Target, a dockerin type I repeat from an unclassified Synechococcus: MVVRRSLSLVALSSLLLAAGCSTGEKEASKPETKTLEVAFCGIENGTFIDSNNDGQFDVGDTVSYKLVVAKASDKDGCDKIDGSFFGIEQVVERRDVDGEDVFLTSAQGTFVFKDGNLQVRSMGHLQADAAQMQAMAKSGAMDLAISDIIPVKHQATVVGQGGIYNGFIGTAMFVPGNPPVAEFKLFNQFGS

Starting design, an 84-residue minibinder: NLSNMSPPLLVFAGTIAGLVALFQRFFELGATKEELELVAEAINDTLDWGLSDDNKIYTKKEKKQIQKMKDDFDKLAKEVLKKA

Folding the sequences together gives this model.
């Protein structure tokens, strides 16, 4: 049923993109687009949930975290923290990539800004070595760096939730780096 | 064909399907060719990342399935952009 729930989340995202939102009005107007870049600037807190209590970081385990973020419009980005990112990721598969463990996750999160929110859903990617896995299993706290949360470039779907993002849908590309960034391409199919 | 997709590929496929539906909806709403190309760019960026040789996360079988998604979208995009 985990696959069916993951499929349901994907189907709901597709329905939101395909059917238009229930708040959408059928007005004739041109589509509007937005782009932005958001830097992931630090971890404020995080928890780890060992789903089978076996003391190991396994398929089914969950990390939940709050990051601080900045719209990287001006300069170094992280000099001016102006938002938060609340993420939750459940491990669905463990893969060996060139001798390193990469954990594929069902991931969702929300960027929270003063001027609006952006909700994302993705196939997330977590990296952890054996010491980090043992520490998380022992402590119940997330022991991951931001580079472990965004270890590879990957895509998410995006739904705008209020403010200047209301009615927008689109994509984000999460890009590793120092700091890692999310690059948004947003489209408003409901007009303005 | 959901029974032949891994969980990671199901998430990927759902993302692509939603963006393709948005692309078609923009066309129906009378978006310009330039606006349609922006949506197509987002779709192609996702597909190209999935297919990249640098992407070692997806298996060969999964990449073959992603290639079919790209081929299907390339055909659709050609038809839509011709009419825009």
């Amino acid at each position: 049923m985990v696959v069916r729930r993951s499929l349901s989340l994907v189907a709901l995202s597709s329905l939101l993109l395909a059917a238009g939102c229930s708040t959408g009005e059928k007005e004739a107007s041109k589509p509007e687009t937005k782009t932005l870049e958001v830097a992931f600037c630090g971890i404020e807190n995080g928890t780890f949930i060992d789903s089978n209590n076996d003391g190991q970081f396994d398929v089914g385990d969950t990390v939940s975290y709050k990051l601080v973020v900045a719209k990287a419009s001006d300069k170094d980005g992280c000099d001016k923290i102006d938002g938060s990112f609340f993420g939750i990721e459940q491990v669905v598969e463990r893969r060996d990539v060139d001798g390193e463990d990469v954990f594929l996750t069902s991931a969702q999160g929300t960027f929270v800004f003063k001027d609006g929110n952006l909700q994302v859903r993705s196939m997330g990617h977590l990296q952890a070595d054996a010491a980090q896995m043992q520490a998380m299993a022992k402590s119940g706290a997330m022991d991951l760096a931001i580079s472990d949360i965004i270890p590879v470039k990957h895509q998410a779907t995006v739904v705008g939730q209020g403010g200047i993002y209301n009615g927008f849908i689109g994509t984000a590309m999460f890009v590793p780096g120092n700091p890692p960034v999310a690059e948004f391409k947003l489209f408003n199919q409901f007009g303005s | 064909n959901l029974s032949n997709m891994s969980p990671p590929l199901l998430v990927f496929a759902g993302t692509i399907a939603g963006l393709v539906a948005l692309f078609q909806r923009f066309f129906e709403l009378g978006a310009t060719k330039e606006e349609l190309e922006l949506v197509a760019e987002a779709i192609n960026d996702t597909l190209d990342w999935g297919l990249s040789d640098d992407n070692k996360i997806y298996t060969k079988k999964e990449k073959k399935q992603i290639q079919k998604m790209k081929d299907d979208f390339d055909k659709l995009a050609k038809e839509v952009l011709k009419k825009a």

The site consists mostly of β-strands. It offers nonpolar side chains, including target Leu104, Met123, Ile169 and Phe187, alongside charged ones such as Arg95 and Lys185. The three-helix binder meets it mainly through helices 1 and 2 and the loop after helix 2.

All structures and binding effects described here are computed, and none has been measured. Each step makes substitutions in the best binder so far, called the reference.

## Step 1: Thr15Met + Leu22Phe

In helix 1, Thr15 rests on target Thr157, and Leu22 on target Ile169, Phe187 and Gln189. The pair is expected to enhance affinity and becomes the reference. Met15 adds target Ala156, while Phe22 loses target Phe187 as the binder shifts. Methionine's longer reach may help, though neither substitution is tested alone.

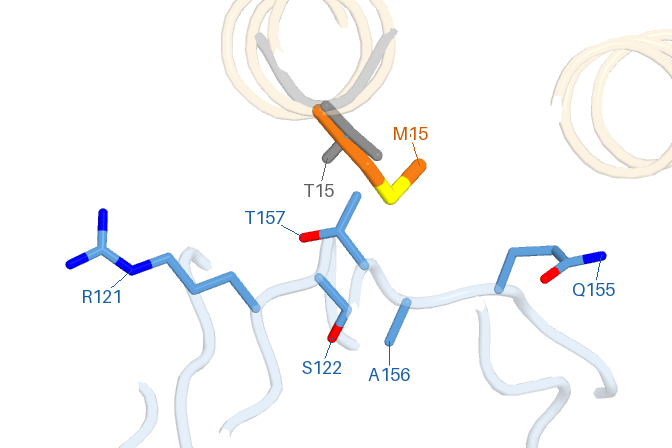
Thr15Met near target Ala156 and Thr157, with the old side chain in gray (overlaid on the new pose), the new in orange and target residues in blue. Throughout, dashed lines are the polar contacts of just the one model drawn; the discussion ignores those that don't recur across predictions.

## Step 2: Ser6Trp + Leu19Gln + Phe26Thr

Ser6 grazes target Glu93 and Arg95. In helix 1, Leu19 meets target Thr157 and Thr171, and Phe26 meets target Asn188 and Gln189. The variant comes out far behind in the prediction, with no reliable placement. Making two nonpolar interface residues polar may be responsible.

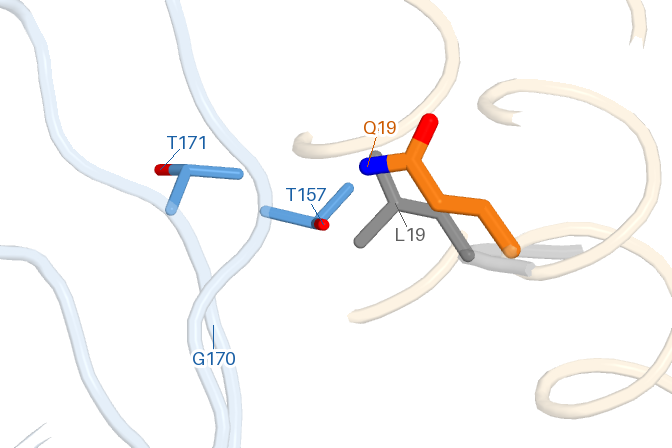
Leu19Gln beside target Thr157 and Thr171.

## Step 3: Phe26Gln + Leu38Phe + Tyr58Trp

Phe26 touches target Asn188 and Gln189, Leu38 in helix 2 touches target Pro31 and Phe187, and loop residue Tyr58 touches target Met123. The set is predicted to be harmless but no better, so the reference stays. Gln26 moves to target Phe190, Phe38 meets target Thr33 and Phe187, and Trp58 keeps target Met123, apparently an even exchange.

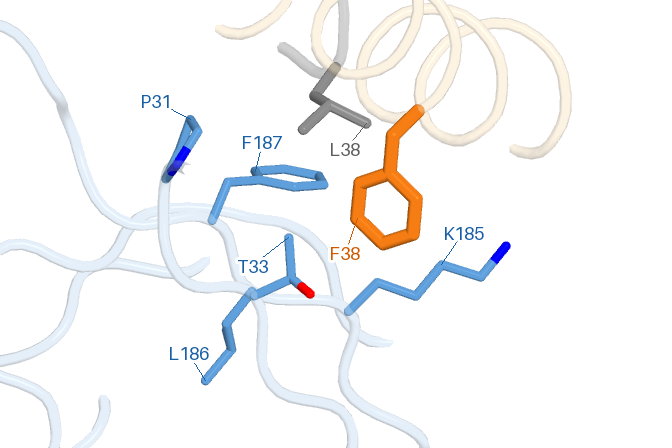
Leu38Phe among target Pro31, Thr33 and Phe187.

## Step 4: Phe22Gln + Ile57Leu + Tyr58Asp

Phe22 contacts target Ile169 and Gln189. In the loop, Ile57 lies against target Leu104, His125 and Val152, its backbone hydrogen-bonded to target Arg95, and Tyr58 rests on target Met123. This combination is expected to enhance affinity greatly and is carried forward. Gln22 keeps target Ile169, Leu57 settles on target Met123, and Asp58 just reaches target Arg95. Charge attraction may contribute, but these sparser contacts do not explain the gain.

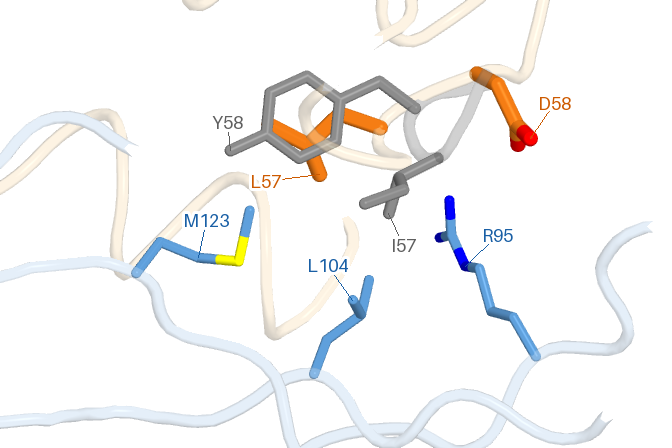
Ile57Leu + Tyr58Asp near target Arg95 and Met123, with the old binder overlaid on the new pose.

## Step 5: Met15Ile + Asn44Gln + Asp58Phe

Met15 spans target Ser122, Met123, Ala156 and Thr157, Asn44 has no lasting target contact, and Asp58 grazes target Arg95. The prediction puts this variant far behind. Ile15 trades target Met123 and Ala156 for Arg121, Phe58 meets target Met123, and binder Ala42 leaves target Phe187. Shorter, branched isoleucine may fit less well than flexible methionine.

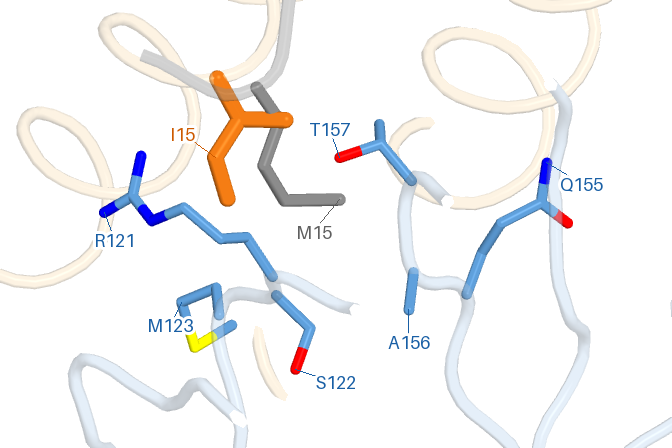
Met15Ile beside target Arg121, Ser122 and Thr157.

## Step 6: Asp54Gln + Leu57Ile + Val80Ile

Loop residue Asp54 skims target His125, Val152 and Lys153, Leu57 touches target Met123, and Val80 in helix 3 is off the interface. These substitutions are expected to reduce affinity sharply. Ile57 keeps the same partner, but the binder shifts and loses hydrogen bonds to target Gln155 and His125, a possible cause.

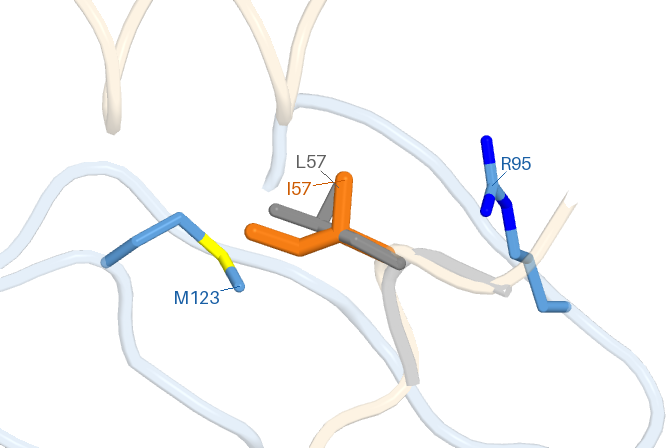
Leu57Ile near target Arg95 and Met123, with the old binder overlaid on the new pose.

## Step 7: Leu19Met + Glu62Met + Met69Ile

Leu19 rests on target Thr157. In helix 3, Glu62 forms a salt bridge with target Arg95 near the like-charged target Glu93, while Met69 has no steady partner. The set is predicted to be very harmful, and no dependable complex emerges. Losing the salt bridge may outweigh any relief from repulsion.

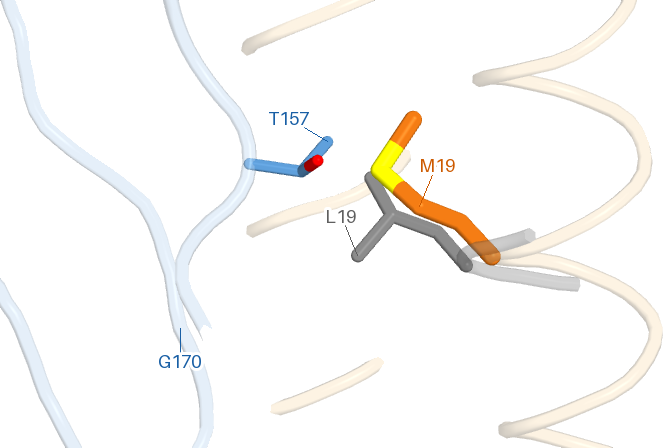
Leu19Met laid onto the reference pose, near target Thr157 and Gly170.

## Step 8: Asp45Leu + Asp54Glu + Asp58Ile

Asp45 in helix 2 pairs with target Lys185, Asp54 lightly touches the area around target His125, and Asp58 grazes target Arg95. A large reduction in affinity is expected. Ile58 gains target Met123, but Leu45 cannot form a salt bridge, and hydrogen bonds to target His125, Lys153 and Gln155 disappear. The added nonpolar contact probably cannot repay those losses.

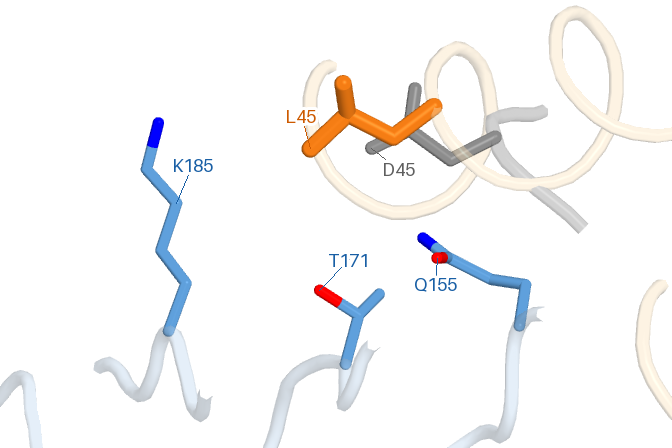
Asp45Leu facing target Gln155, Thr171 and Lys185.

## Step 9: Val20Gly + Asp58Glu + Glu62Val

Val20 has no steady target contact, whereas Asp58 approaches target Arg95 and Glu62 pairs with it. This design falls far behind in the prediction, and its placement is uncertain. Glycine may destabilize helix 1, and valine removes the charge needed for the salt bridge.

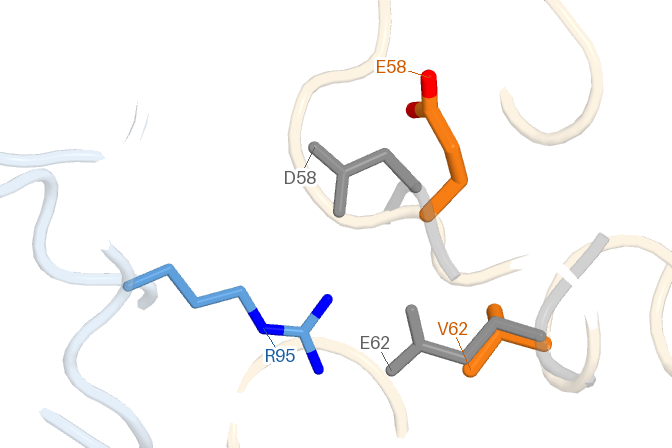
Asp58Glu + Glu62Val laid onto the reference pose, near target Arg95.

## Step 10: Phe26Val + Leu38Lys + Leu57Asp

Phe26 covers target Ile169 and Gln189, Leu38 covers target Pro31 and Phe187, and Leu57 covers target Met123. Together the changes are predicted to be severely harmful, leaving no trustworthy binding arrangement. A likely reason is that charged groups pay heavily to leave water for nonpolar surfaces.

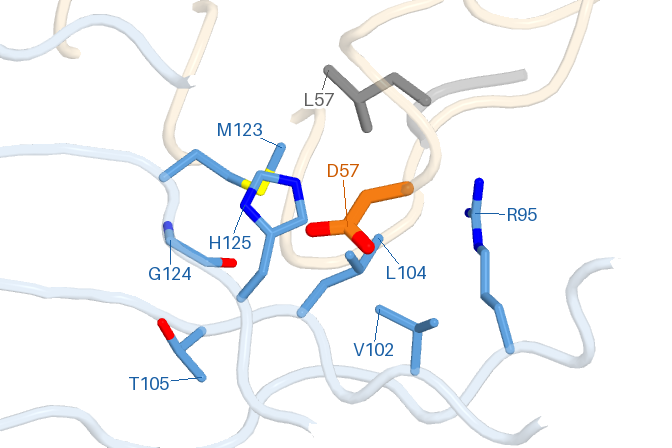
Leu57Asp laid onto the reference pose, near target Leu104 and Met123.

## Step 11: Pro7Lys + Leu38Lys + Met69Lys

Pro7, at the start of helix 1, touches target Val92. Leu38 lies on target Pro31 and Phe187, and Met69 is off the interface. Expected affinity drops steeply, and the binder cannot be placed with confidence. Lys38 is again a suspect, although Lys69 could also disturb the binder's own fold.

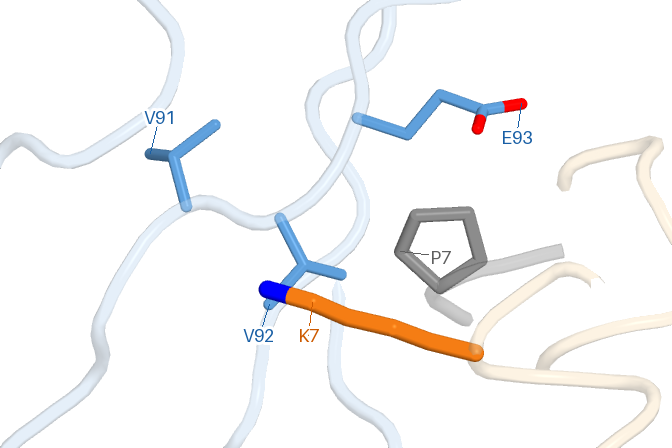
Pro7Lys laid onto the reference pose, near target Val92 and Glu93.

## Step 12: Pro8Arg + Val11Leu + Asp58Glu

In helix 1, Pro8 contacts target Val92, Glu93, Leu104 and Met123, and Val11 contacts target Val92, Ser106 and Met123. Asp58 skims target Arg95. In the prediction, the variant trails by a wide margin. Arg8 hydrogen-bonds to the backbone of target Thr105, but both Arg8 and Leu11 lose target Val92. Their bulk may displace the helix.

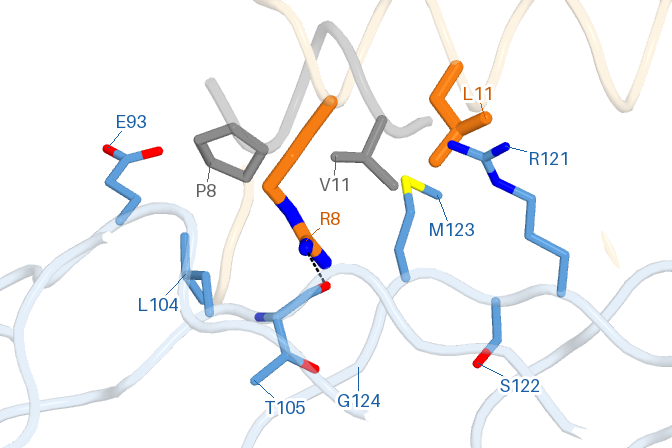
Pro8Arg + Val11Leu beside target Leu104, Thr105 and Met123.

## Step 13: Phe26Asn + Phe27Ile + Glu62Tyr

Phe26 lies on target Ile169 and Gln189, Phe27 has no steady partner, and Glu62 pairs with target Arg95. The set is predicted to be harmful. Asn26 makes only glancing contact, and Tyr62 exchanges the salt bridge for a hydrogen bond to target Glu93, which probably compensates only in part.

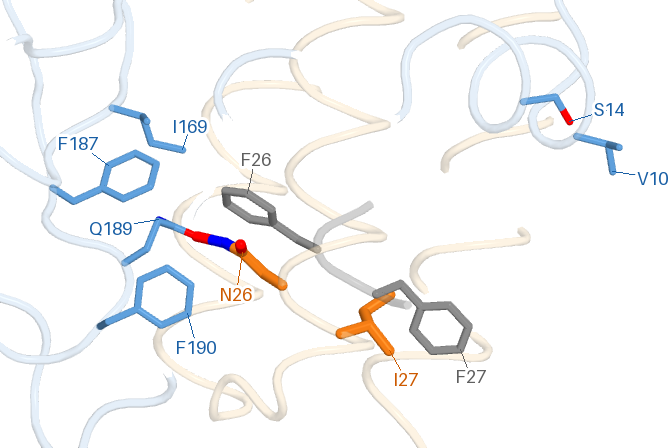
Phe26Asn + Phe27Ile near target Ile169, Gln189 and Phe190.

## Step 14: Pro8Ala + Gly30Ser + Glu79Asp

Pro8 sits against target Val92, Glu93, Leu104 and Met123, while Gly30 and Glu79 make no lasting target contact. Predicted affinity is essentially unchanged, and the reference stands. Ala8 keeps target Leu104 and Glu93, adding a backbone hydrogen bond to the latter. A small residue seems sufficient here.

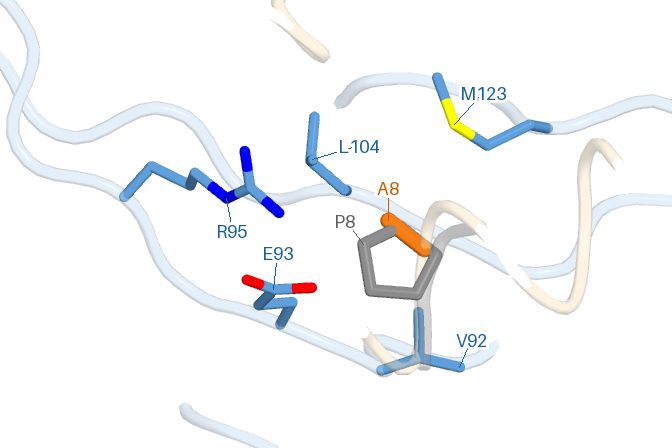
Pro8Ala beside target Glu93 and Leu104.

## Step 15: Met15Ile + Val80Ile

Met15 reaches target Ser122, Met123, Ala156 and Thr157, and Val80 is off the interface. The pair is expected to reduce affinity. Ile15 retains only target Ser122, and binder Thr46 loses its hydrogen bond to target Gln155. As in step 5, methionine seems the better fit, although Val80Ile cannot be ruled out as a cause.

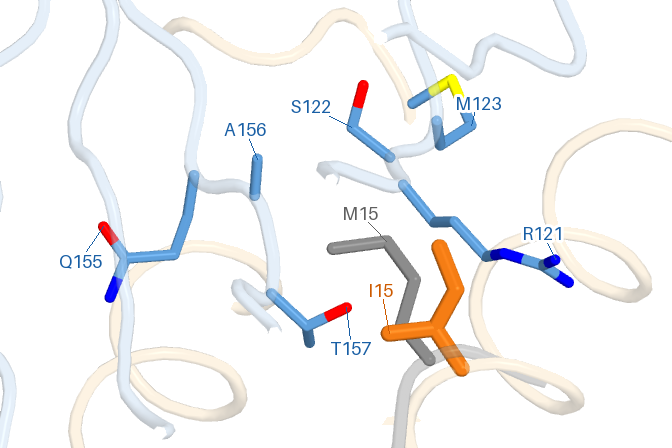
Met15Ile among target Ser122, Met123, Ala156 and Thr157.

## Step 16: Gln24Tyr + Trp49Gln + Leu76Phe

Of these residues, only Trp49 in helix 2 engages the target, covering its Met123, His154 and Gln155 and hydrogen-bonding to its Lys153 backbone. The variant comes out behind in the prediction. Gln49 preserves that bond and reaches target Met173 but loses target Met123. The broad indole ring may cover this surface better.

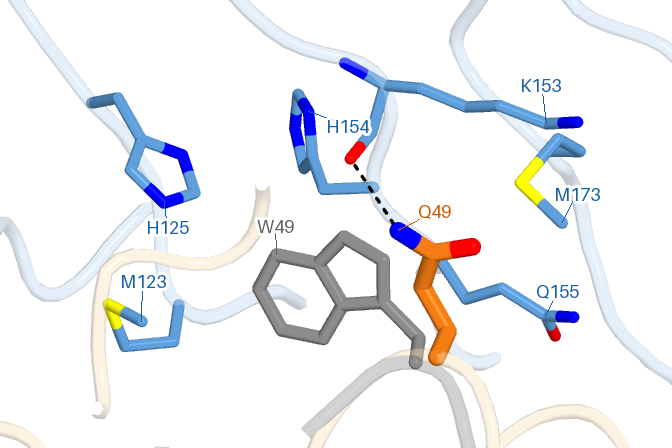
Trp49Gln near target Met123, Lys153 and His154.

## Step 17: Pro7Tyr + Pro8Leu + Leu57Tyr

Both prolines touch target Val92, Pro8 also meets target Glu93, Leu104 and Met123, and Leu57 shares that methionine. These changes are predicted to be strongly harmful. Tyr57 gains hydrogen bonds to the target backbone, but Tyr7 finds no steady partner and Leu8 keeps only target Met123. As in step 12, bulk may unseat the start of helix 1.

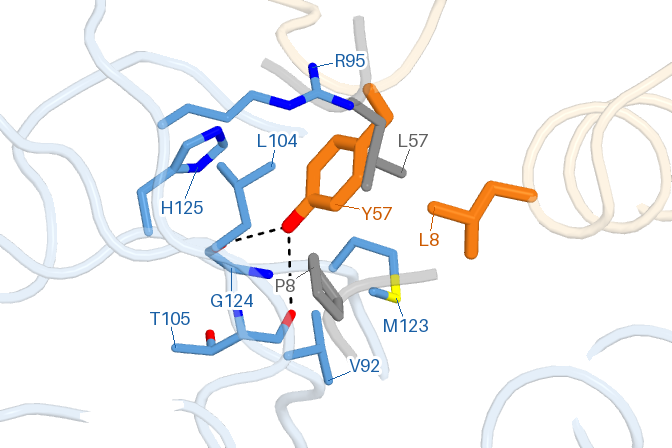
Leu57Tyr + Pro8Leu around target Leu104, Thr105 and Met123.

## Step 18: Gln22Leu + Leu57Ile + Asp58Phe

Gln22 touches target Ile169, Leu57 touches target Met123, and Asp58 grazes target Arg95. This variant comes out ahead in the prediction and becomes the reference. Leu22 adds target Phe187. Ile57 nestles against target Leu104, Met123, Gly124 and His125, with a backbone hydrogen bond to target Arg95, while Phe58 makes only light contact. Fuller nonpolar packing may explain the gain. Leu57Ile and Asp58Phe each appear earlier in a losing set, so their effects may depend on the accompanying changes.

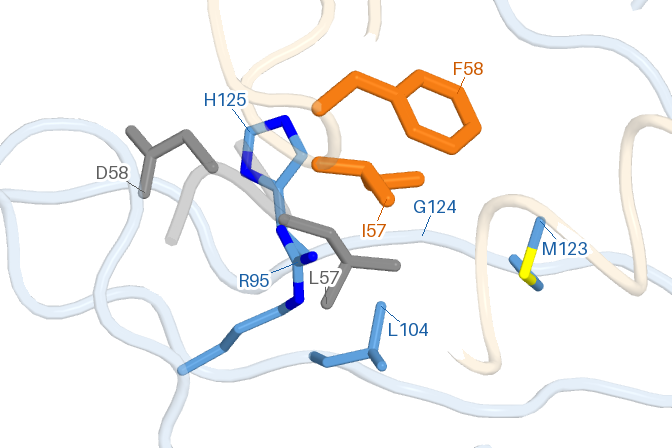
Leu57Ile + Asp58Phe beside target Arg95, Leu104, Met123 and His125.

## What the predictions favor

The best design overall comes from step 18: NLSNMSPPLLVFAGMIAGLVALFQRFFELGATKEELELVAEAINDTLDWGLSDDNKIFTKKEKKQIQKMKDDFDKLAKEVLKKA

It is far ahead of the start in the prediction, with a confidently modelled interface. Since positions 22 and 57 return to their original residues, the net change is just Thr15Met + Tyr58Phe, and no variant separates the two.

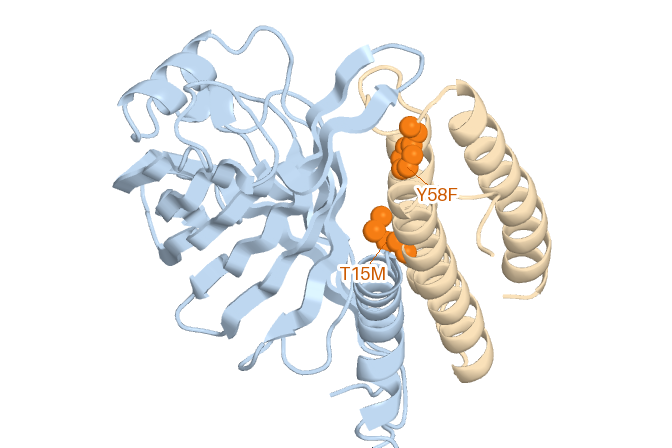
The final complex, with the target pale blue, the binder pale orange and side chains that differ from the start as orange spheres.

Along binder helix 1, the predictions favor a nonpolar face: compact residues at 8 and 11 near target Leu104 and Met123, methionine at 15 against target Thr157, and Leu19, Leu22 and Phe26 across target Thr171, Ile169 and Phe187. Position 22 is fairly tolerant, since improved designs also carry phenylalanine or glutamine there.

Elsewhere they favor a nonpolar residue at binder position 38 on target Phe187, tryptophan at 49 against target His154 and Gln155, and isoleucine or leucine at 57, depending on context, against target Met123. Binder Thr46 supplies a hydrogen bond to target Gln155, and acidic side chains at 45 and 62 pair with target Lys185 and Arg95.

Every step combines substitutions, so these preferences are inferences. With that caution, the predictions favor keeping both salt bridges and avoiding bulk at the start of helix 1, isoleucine at 15, and charges at 38 or 57.